Student: What surface does this minibinder cover on its target, a thioesterase from Gammaproteobacteria?

The target is: MDHIILNTRVAPEWVDYNGHMNDAEYARVFSYAVDAFWEAIGLDEAARDATGVTTFTLESHICFLAECPEAEPLTVKLAILDRDAKRFHLFFALYRADDTLAATSEQMLMAIDRETHRATAFPEAVASAADRYGHRNPSAWPPQAGRTIGIRRR

The starting binder is: SNMEVKTTSRFEGKLLIIMIFVNYNGEFFTLVKRAKGTPEDFKNPKKLRKAVKEALKIVEDLLGKEVKAGKMTEEELEEVKREVFSFFGLEPD

In silico complex, binder last:
Amino acid sequence: MDHIILNTRVAPEWVDYNGHMNDAEYARVFSYAVDAFWEAIGLDEAARDATGVTTFTLESHICFLAECPEAEPLTVKLAILDRDAKRFHLFFALYRADDTLAATSEQMLMAIDRETHRATAFPEAVASAADRYGHRNPSAWPPQAGRTIGIRRR
Amino acid sequence: SNMEVKTTSRFEGKLLIIMIFVNYNGEFFTLVKRAKGTPEDFKNPKKLRKAVKEALKIVEDLLGKEVKAGKMTEEELEEVKREVFSFFGLEPD
Repeated sequence: MDHIILNTRVAPEWVDYNGHMNDAEYARVFSYAVDAFWEAIGLDEAARDATGVTTFTLESHICFLAECPEAEPLTVKLAILDRDAKRFHLFFALYRADDTLAATSEQMLMAIDRETHRATAFPEAVASAADRYGHRNPSAWPPQAGRTIGIRRR
Repeated sequence: SNMEVKTTSRFEGKLLIIMIFVNYNGEFFTLVKRAKGTPEDFKNPKKLRKAVKEALKIVEDLLGKEVKAGKMTEEELEEVKREVFSFFGLEPD
């Protein structure tokens, strides 16, 4: 089950000349969803200061599936697709109020030692807290997960 | 009931980013509101109050469903609003 991680609303300044949310703003919303994820699992500013651990986004893949008009309530849901000691493979899904799937963001995130700039493990408490979001069986991954960009040919 | 409310704010260029995190009995409700303006603009209490009220509209939409479903009380929802106002040094309406 995907978990609601972020709620917002399309602001007037997010829309382009056609009255719909600009594609760059989708990426910004997903960035806020990542921030919300870190807060939810206890990797906030205090924890990062105490442990010296920060995070880098290594990869991001966004699918744009439907337009979002000005003032539209938006809900972002999160699934953890996979993880190990140093990495989270996350999937975010953005929904409009009518439950239309408007966009997805598949991300690979890595824990980084702030001093050495090298890969490190997530703090144990953070990794344990993340387990409440579950791991998806690869056979149940959404169709946008694991895709490569390309023209599909028959 | 065990409820924790955390508010953060920061500027990204000419945008005030307000995030509100609510942990209610282990269930997380998080929202973001972006409001146009510089730090100087938000020294005006009326402009700041407007941005905060817009964020609280999202809180109402989100948590109002929990209240209607009987999972959260109206007093608990009002407490979230008070905590957010307090974070910004504002009095509730």

Tutor: It covers an exposed strand around target N7 and a neighbouring helix bearing Y32, A36, E39 and A40. The binder's third strand pairs with the target strand, while its sheet lies against the helix. All structures and outcomes here are computed predictions, not measurements.

Student: Would the binder bind better or worse after T30A?

Tutor: Far better, by prediction. Binder position 30, on the third strand, keeps its backbone pairing with target N7 but gives up touching A36. Binder F28 now reaches target I5, A36 and E39, suggesting that the smaller alanine lets the sheet settle closer. This becomes the working design.

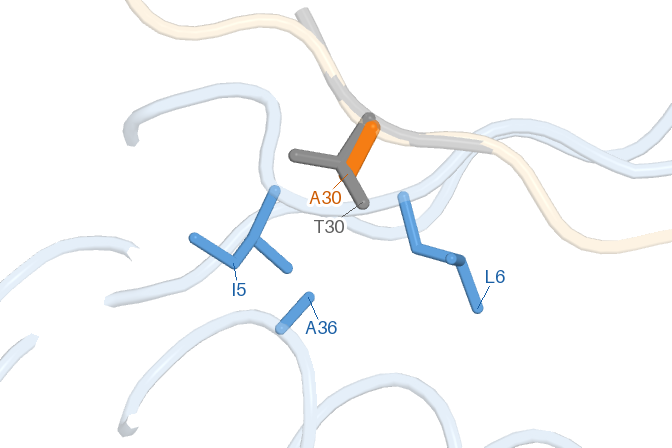
T30A, with the old side chain gray, the new one orange, and target I5, L6 and A36 blue. Here and below, any dashes link polar atoms that lie close in one sampled model; a bond that most other predictions lack is treated as absent in the text.

Student: Does R10K/F28Y represent an improvement?

Tutor: No, a large predicted regression. On the first strand, lysine loses the salt bridge that binder R10 makes with target D35. Tyrosine at 28 keeps only target A40 among the phenylalanine's partners. Either substitution could be responsible.

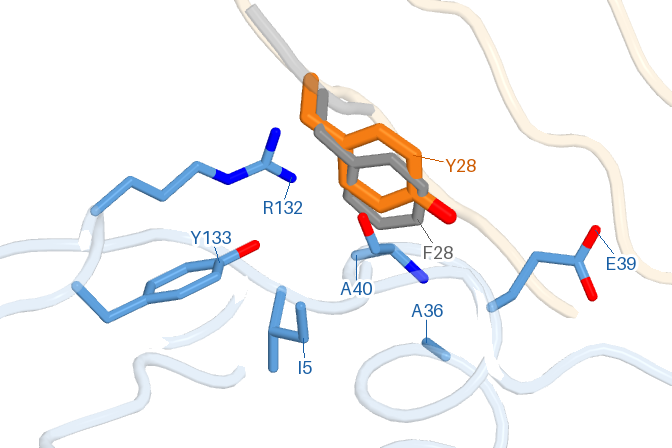
F28Y beside target I5, A36, E39 and A40.

Student: Suppose I claim L15R makes a better binder than the working design. Do you agree?

Tutor: I agree, it is predicted to bind better. This second-strand position loses its contact with target E13 and gains no steady partner, so its own contacts don't explain the result. Elsewhere, binder I58 gains contact with target T8 and R9. L15R joins T30A in the working design.

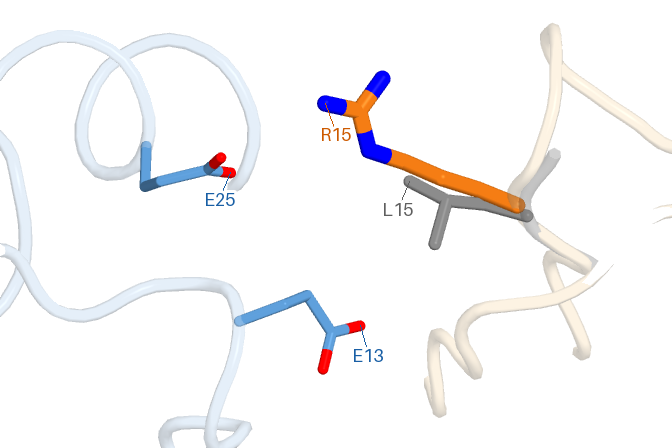
L15R near target E13 and E25.

Student: Should L31N bind worse than the working design?

Tutor: Yes, far worse in the model. Binder L31, on the pairing strand, rests against target N7, whereas asparagine only grazes L6 and N7. Losing that nonpolar cover may matter, and asparagine is also less suited to strands.

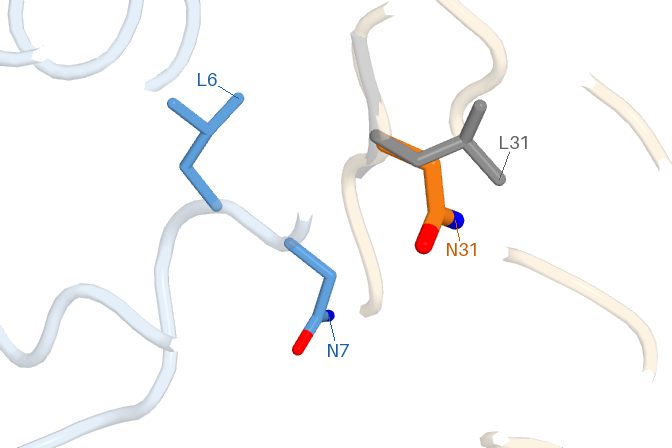
L31N beside target L6 and N7.

Student: With D61A, does the binder become less sticky?

Tutor: No, it is expected to be about equally sticky. Binder D61, on the second helix, forms a salt bridge with target R9, which alanine hardly reaches. That bridge seems dispensable, perhaps because water competes for both charges. The working design keeps D61.

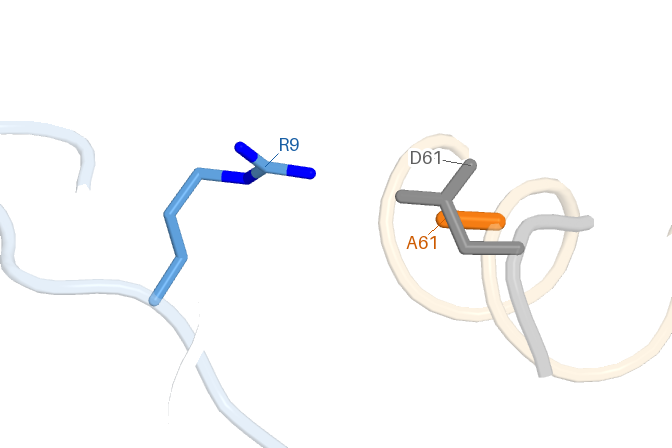
D61A near target R9.

Student: What is the impact of F21Y/L31N on binding strength?

Tutor: Predicted strength falls sharply. Tyrosine at 21, on the second strand, still meets target A36 and E39, and N31 hydrogen-bonds to target N7, but binder M19 loses target Y32 and D35. L31N is already very costly alone, so the tyrosine's effect is unclear.

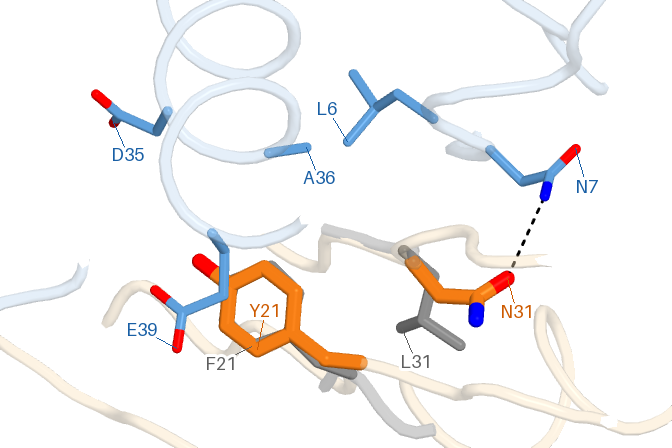
F21Y/L31N with target L6, N7, D35, A36 and E39.

Student: Would binding be better or worse after F28I?

Tutor: Much worse, the prediction says. Binder F28 spans target I5, E39 and A40, while isoleucine reaches only A40. The broad ring probably bridges the target's strand and helix in a way that a shorter, branched side chain cannot.

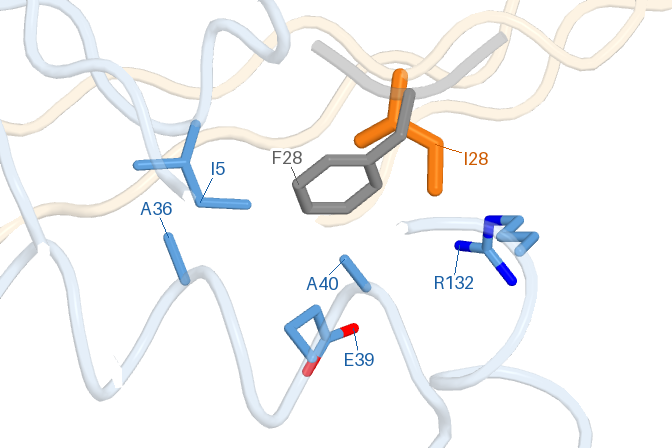
F28I among target I5, A36, E39 and A40.

Student: Is I17V an improvement?

Tutor: No, modelled binding is about the same. Both side chains touch target Y32 from the second strand, so isoleucine's extra carbon appears unnecessary. The working design retains I17.

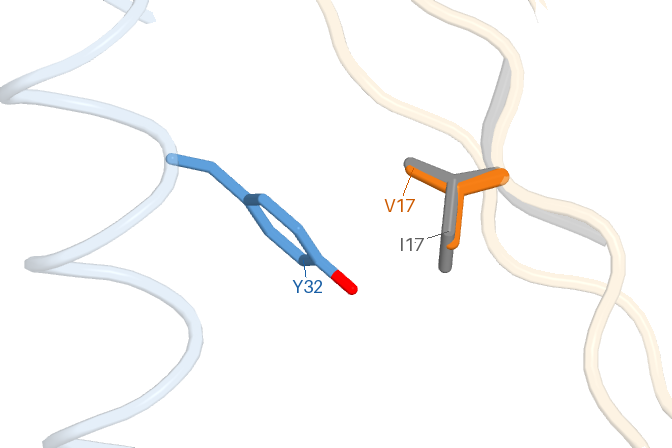
I17V against target Y32.

Student: My claim is that L31Y beats the working design. Agree or disagree?

Tutor: Disagree; it is predicted to bind worse. Tyrosine lies against target N7 as leucine does, though binder A30 loses a hydrogen bond to that residue. The same bond disappears harmlessly with I17V, so the contacts leave this decline unexplained.

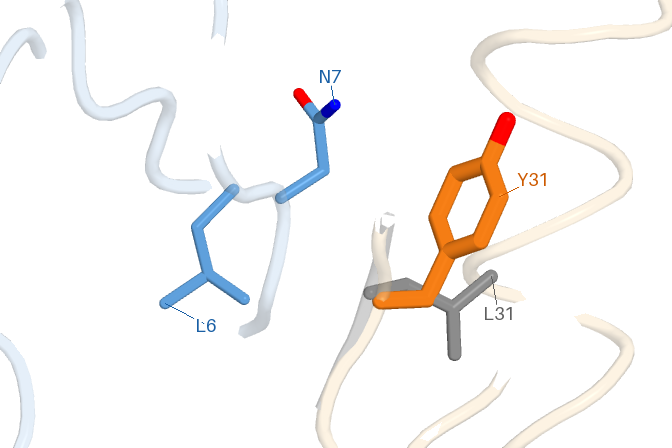
L31Y beside target L6 and N7.

Student: Should V32Y/L62Q bind worse than the working design?

Tutor: Yes, far worse by prediction. On the third strand, tyrosine keeps valine's contacts with target L6, T8 and Y32 and adds W14 and V29. On the second helix, glutamine still touches target N7. The ring may crowd the interface, or glutamine may weaken the binder's nonpolar packing; this pair cannot tell us which.

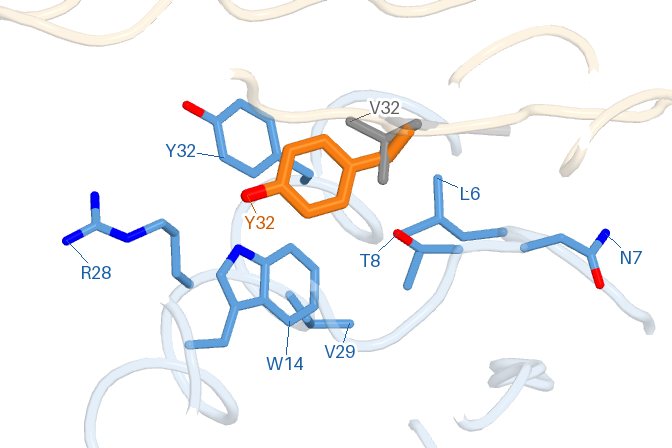
V32Y among target L6, T8, W14, V29 and Y32.

Student: Does L31H make the binder less sticky?

Tutor: Yes, much less in the model, although histidine still contacts target N7. With asparagine, tyrosine and histidine all falling short, I infer that binder position 31 favors leucine's shape and wholly nonpolar character.

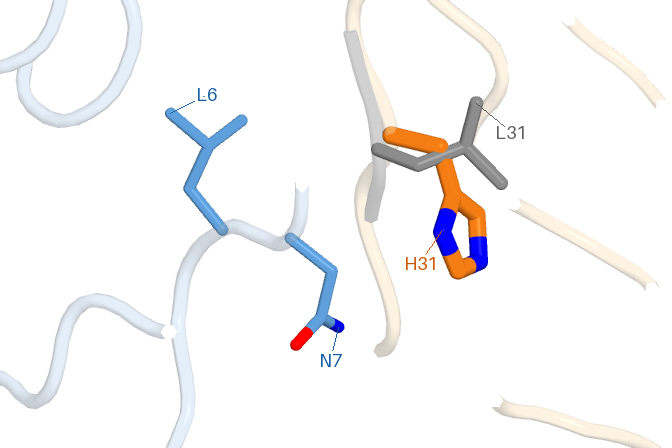
L31H beside target L6 and N7.

Student: How does I17D/M19A affect binding strength?

Tutor: Computed strength drops greatly. In the working design, these second-strand residues cover target Y32, and M19 also touches target D35. The variant cannot be placed reliably, so its contacts are unknown. Adding a charge while trimming methionine plausibly spoils a nonpolar patch.

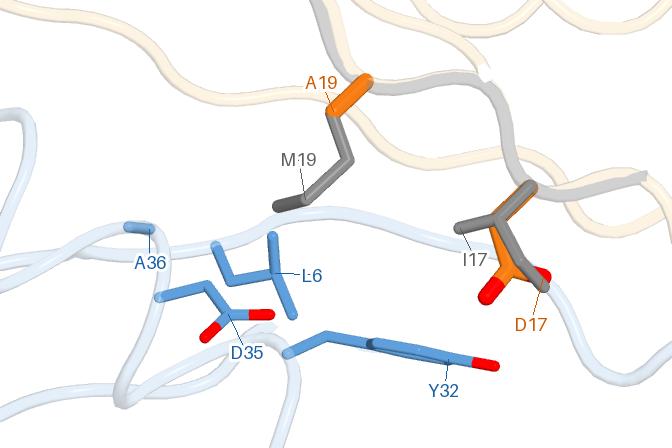
I17D/M19A laid onto the working design's pose, with target L6, Y32, D35 and A36.

Student: Would the binder do better or worse with F21M?

Tutor: Far worse, according to the prediction. Binder F21 covers target A36 and E39, but methionine keeps only E39, and binder K6 no longer nestles against that glutamate. A flat ring probably covers the small alanine better than a flexible chain does.

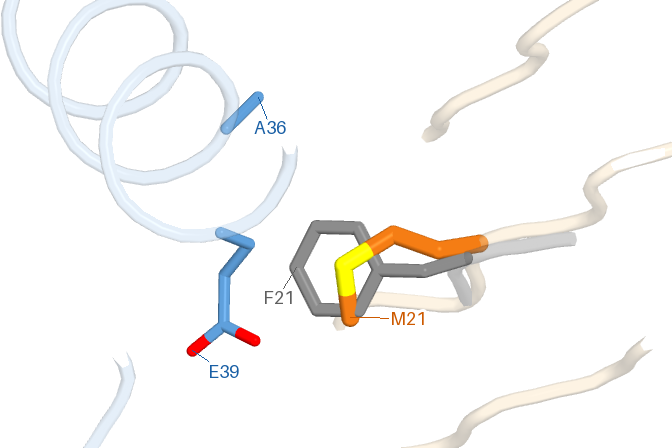
F21M beside target A36 and E39.

Student: Does F21L/R34W improve binding?

Tutor: No, it is a large predicted regression. Leucine at 21 also loses target A36. On the third strand, tryptophan gives up binder R34's salt bridge to target E25 and lies against W14, R28 and Y32. The resemblance to F21M casts suspicion on leucine, but neither substitution is isolated.

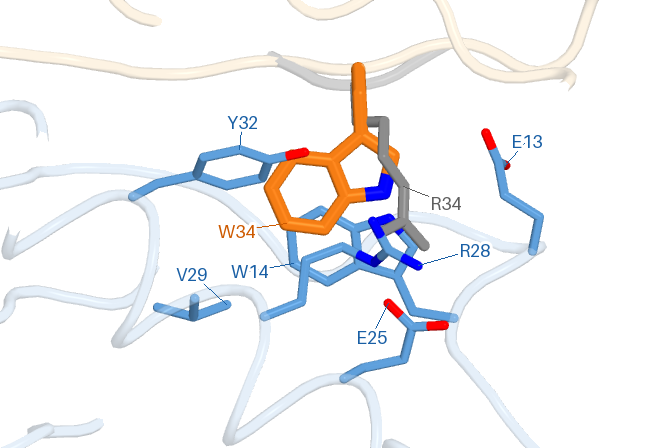
R34W among target W14, E25, R28 and Y32.

Student: Suppose I say R34Y is better than the working design. Do you agree?

Tutor: I disagree; predicted binding is about equal. Arginine pairs with target E25 but sits near the positive R28. Tyrosine removes that repulsion, hydrogen-bonds to target W14 and E25, and touches R28 and Y32. These gains may simply offset the lost salt bridge, and the working design stays unchanged.

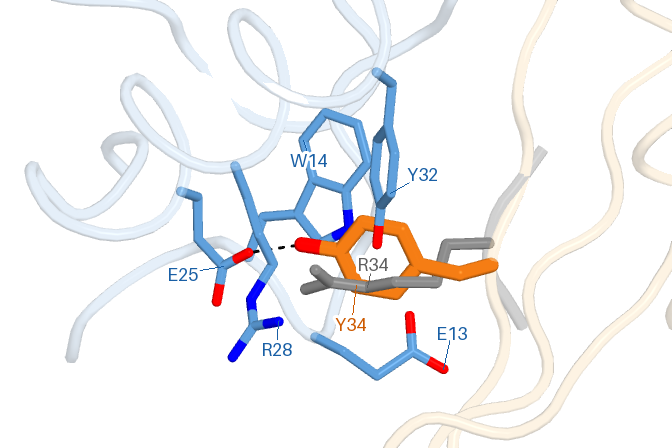
R34Y among target W14, E25, R28 and Y32.

Student: Should E12D/A30H bind worse than the working design?

Tutor: Yes, far worse in the model, with no dependable bound arrangement to inspect. Beforehand, binder E12 on the first strand only brushes target Y32, while A30 sits against target L6 and pairs with N7. Histidine may be too bulky there, consistent with T30A, though E12D could contribute.

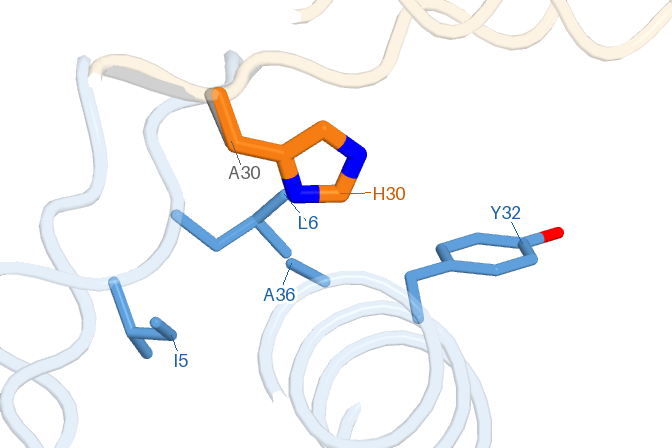
A30H laid onto the working design's pose, with target I5, L6, Y32 and A36.

Student: With R34S/K57E, does the binder become less sticky?

Tutor: No, it is predicted to become far stickier. Serine keeps contact with target W14, hydrogen-bonds to E13 and removes a positive charge near R28. On the second helix, binder K57 has no steady partner, whereas glutamate forms a salt bridge with target R9. Both plausibly improve the charge match, but their shares are unknown. Both enter the working design.

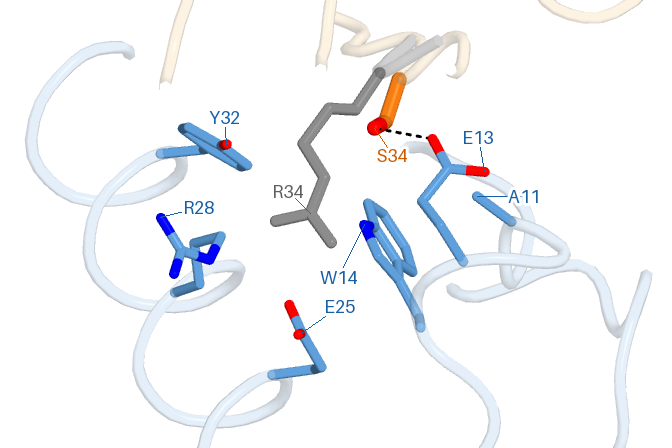
R34S with target E13, W14, E25 and R28.

Student: Which design ranks highest overall?

Tutor: The one carrying T30A/L15R/R34S/K57E, predicted to bind far better than the start, with a confidently modelled interface.

Its sequence is: SNMEVKTTSRFEGKRLIIMIFVNYNGEFFALVKSAKGTPEDFKNPKKLRKAVKEALEIVEDLLGKEVKAGKMTEEELEEVKREVFSFFGLEPD

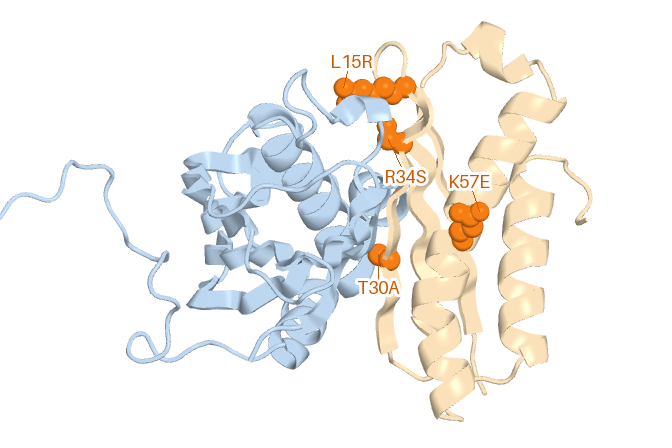
The final complex, with the target pale blue, the binder pale orange, and side chains differing from the start as orange spheres.

Student: So what does this target want from a binder?

Tutor: The predictions favor a strand paired with target N7, carrying a small alanine at binder position 30, leucine at 31 and probably a compact valine at 32. They favor phenylalanines at binder 21 and 28 over the helix around target A36 and E39, and nonpolar residues at binder 17 and 19 against target Y32, with valine sufficient at 17.

At the rim, they favor arginine at binder 15, and serine at 34 together with a glutamate at 57 facing target R9. They argue against bulk at binder 30, polar or aromatic replacements at 31, giving up either phenylalanine ring, and stripping the nonpolar cover from target Y32.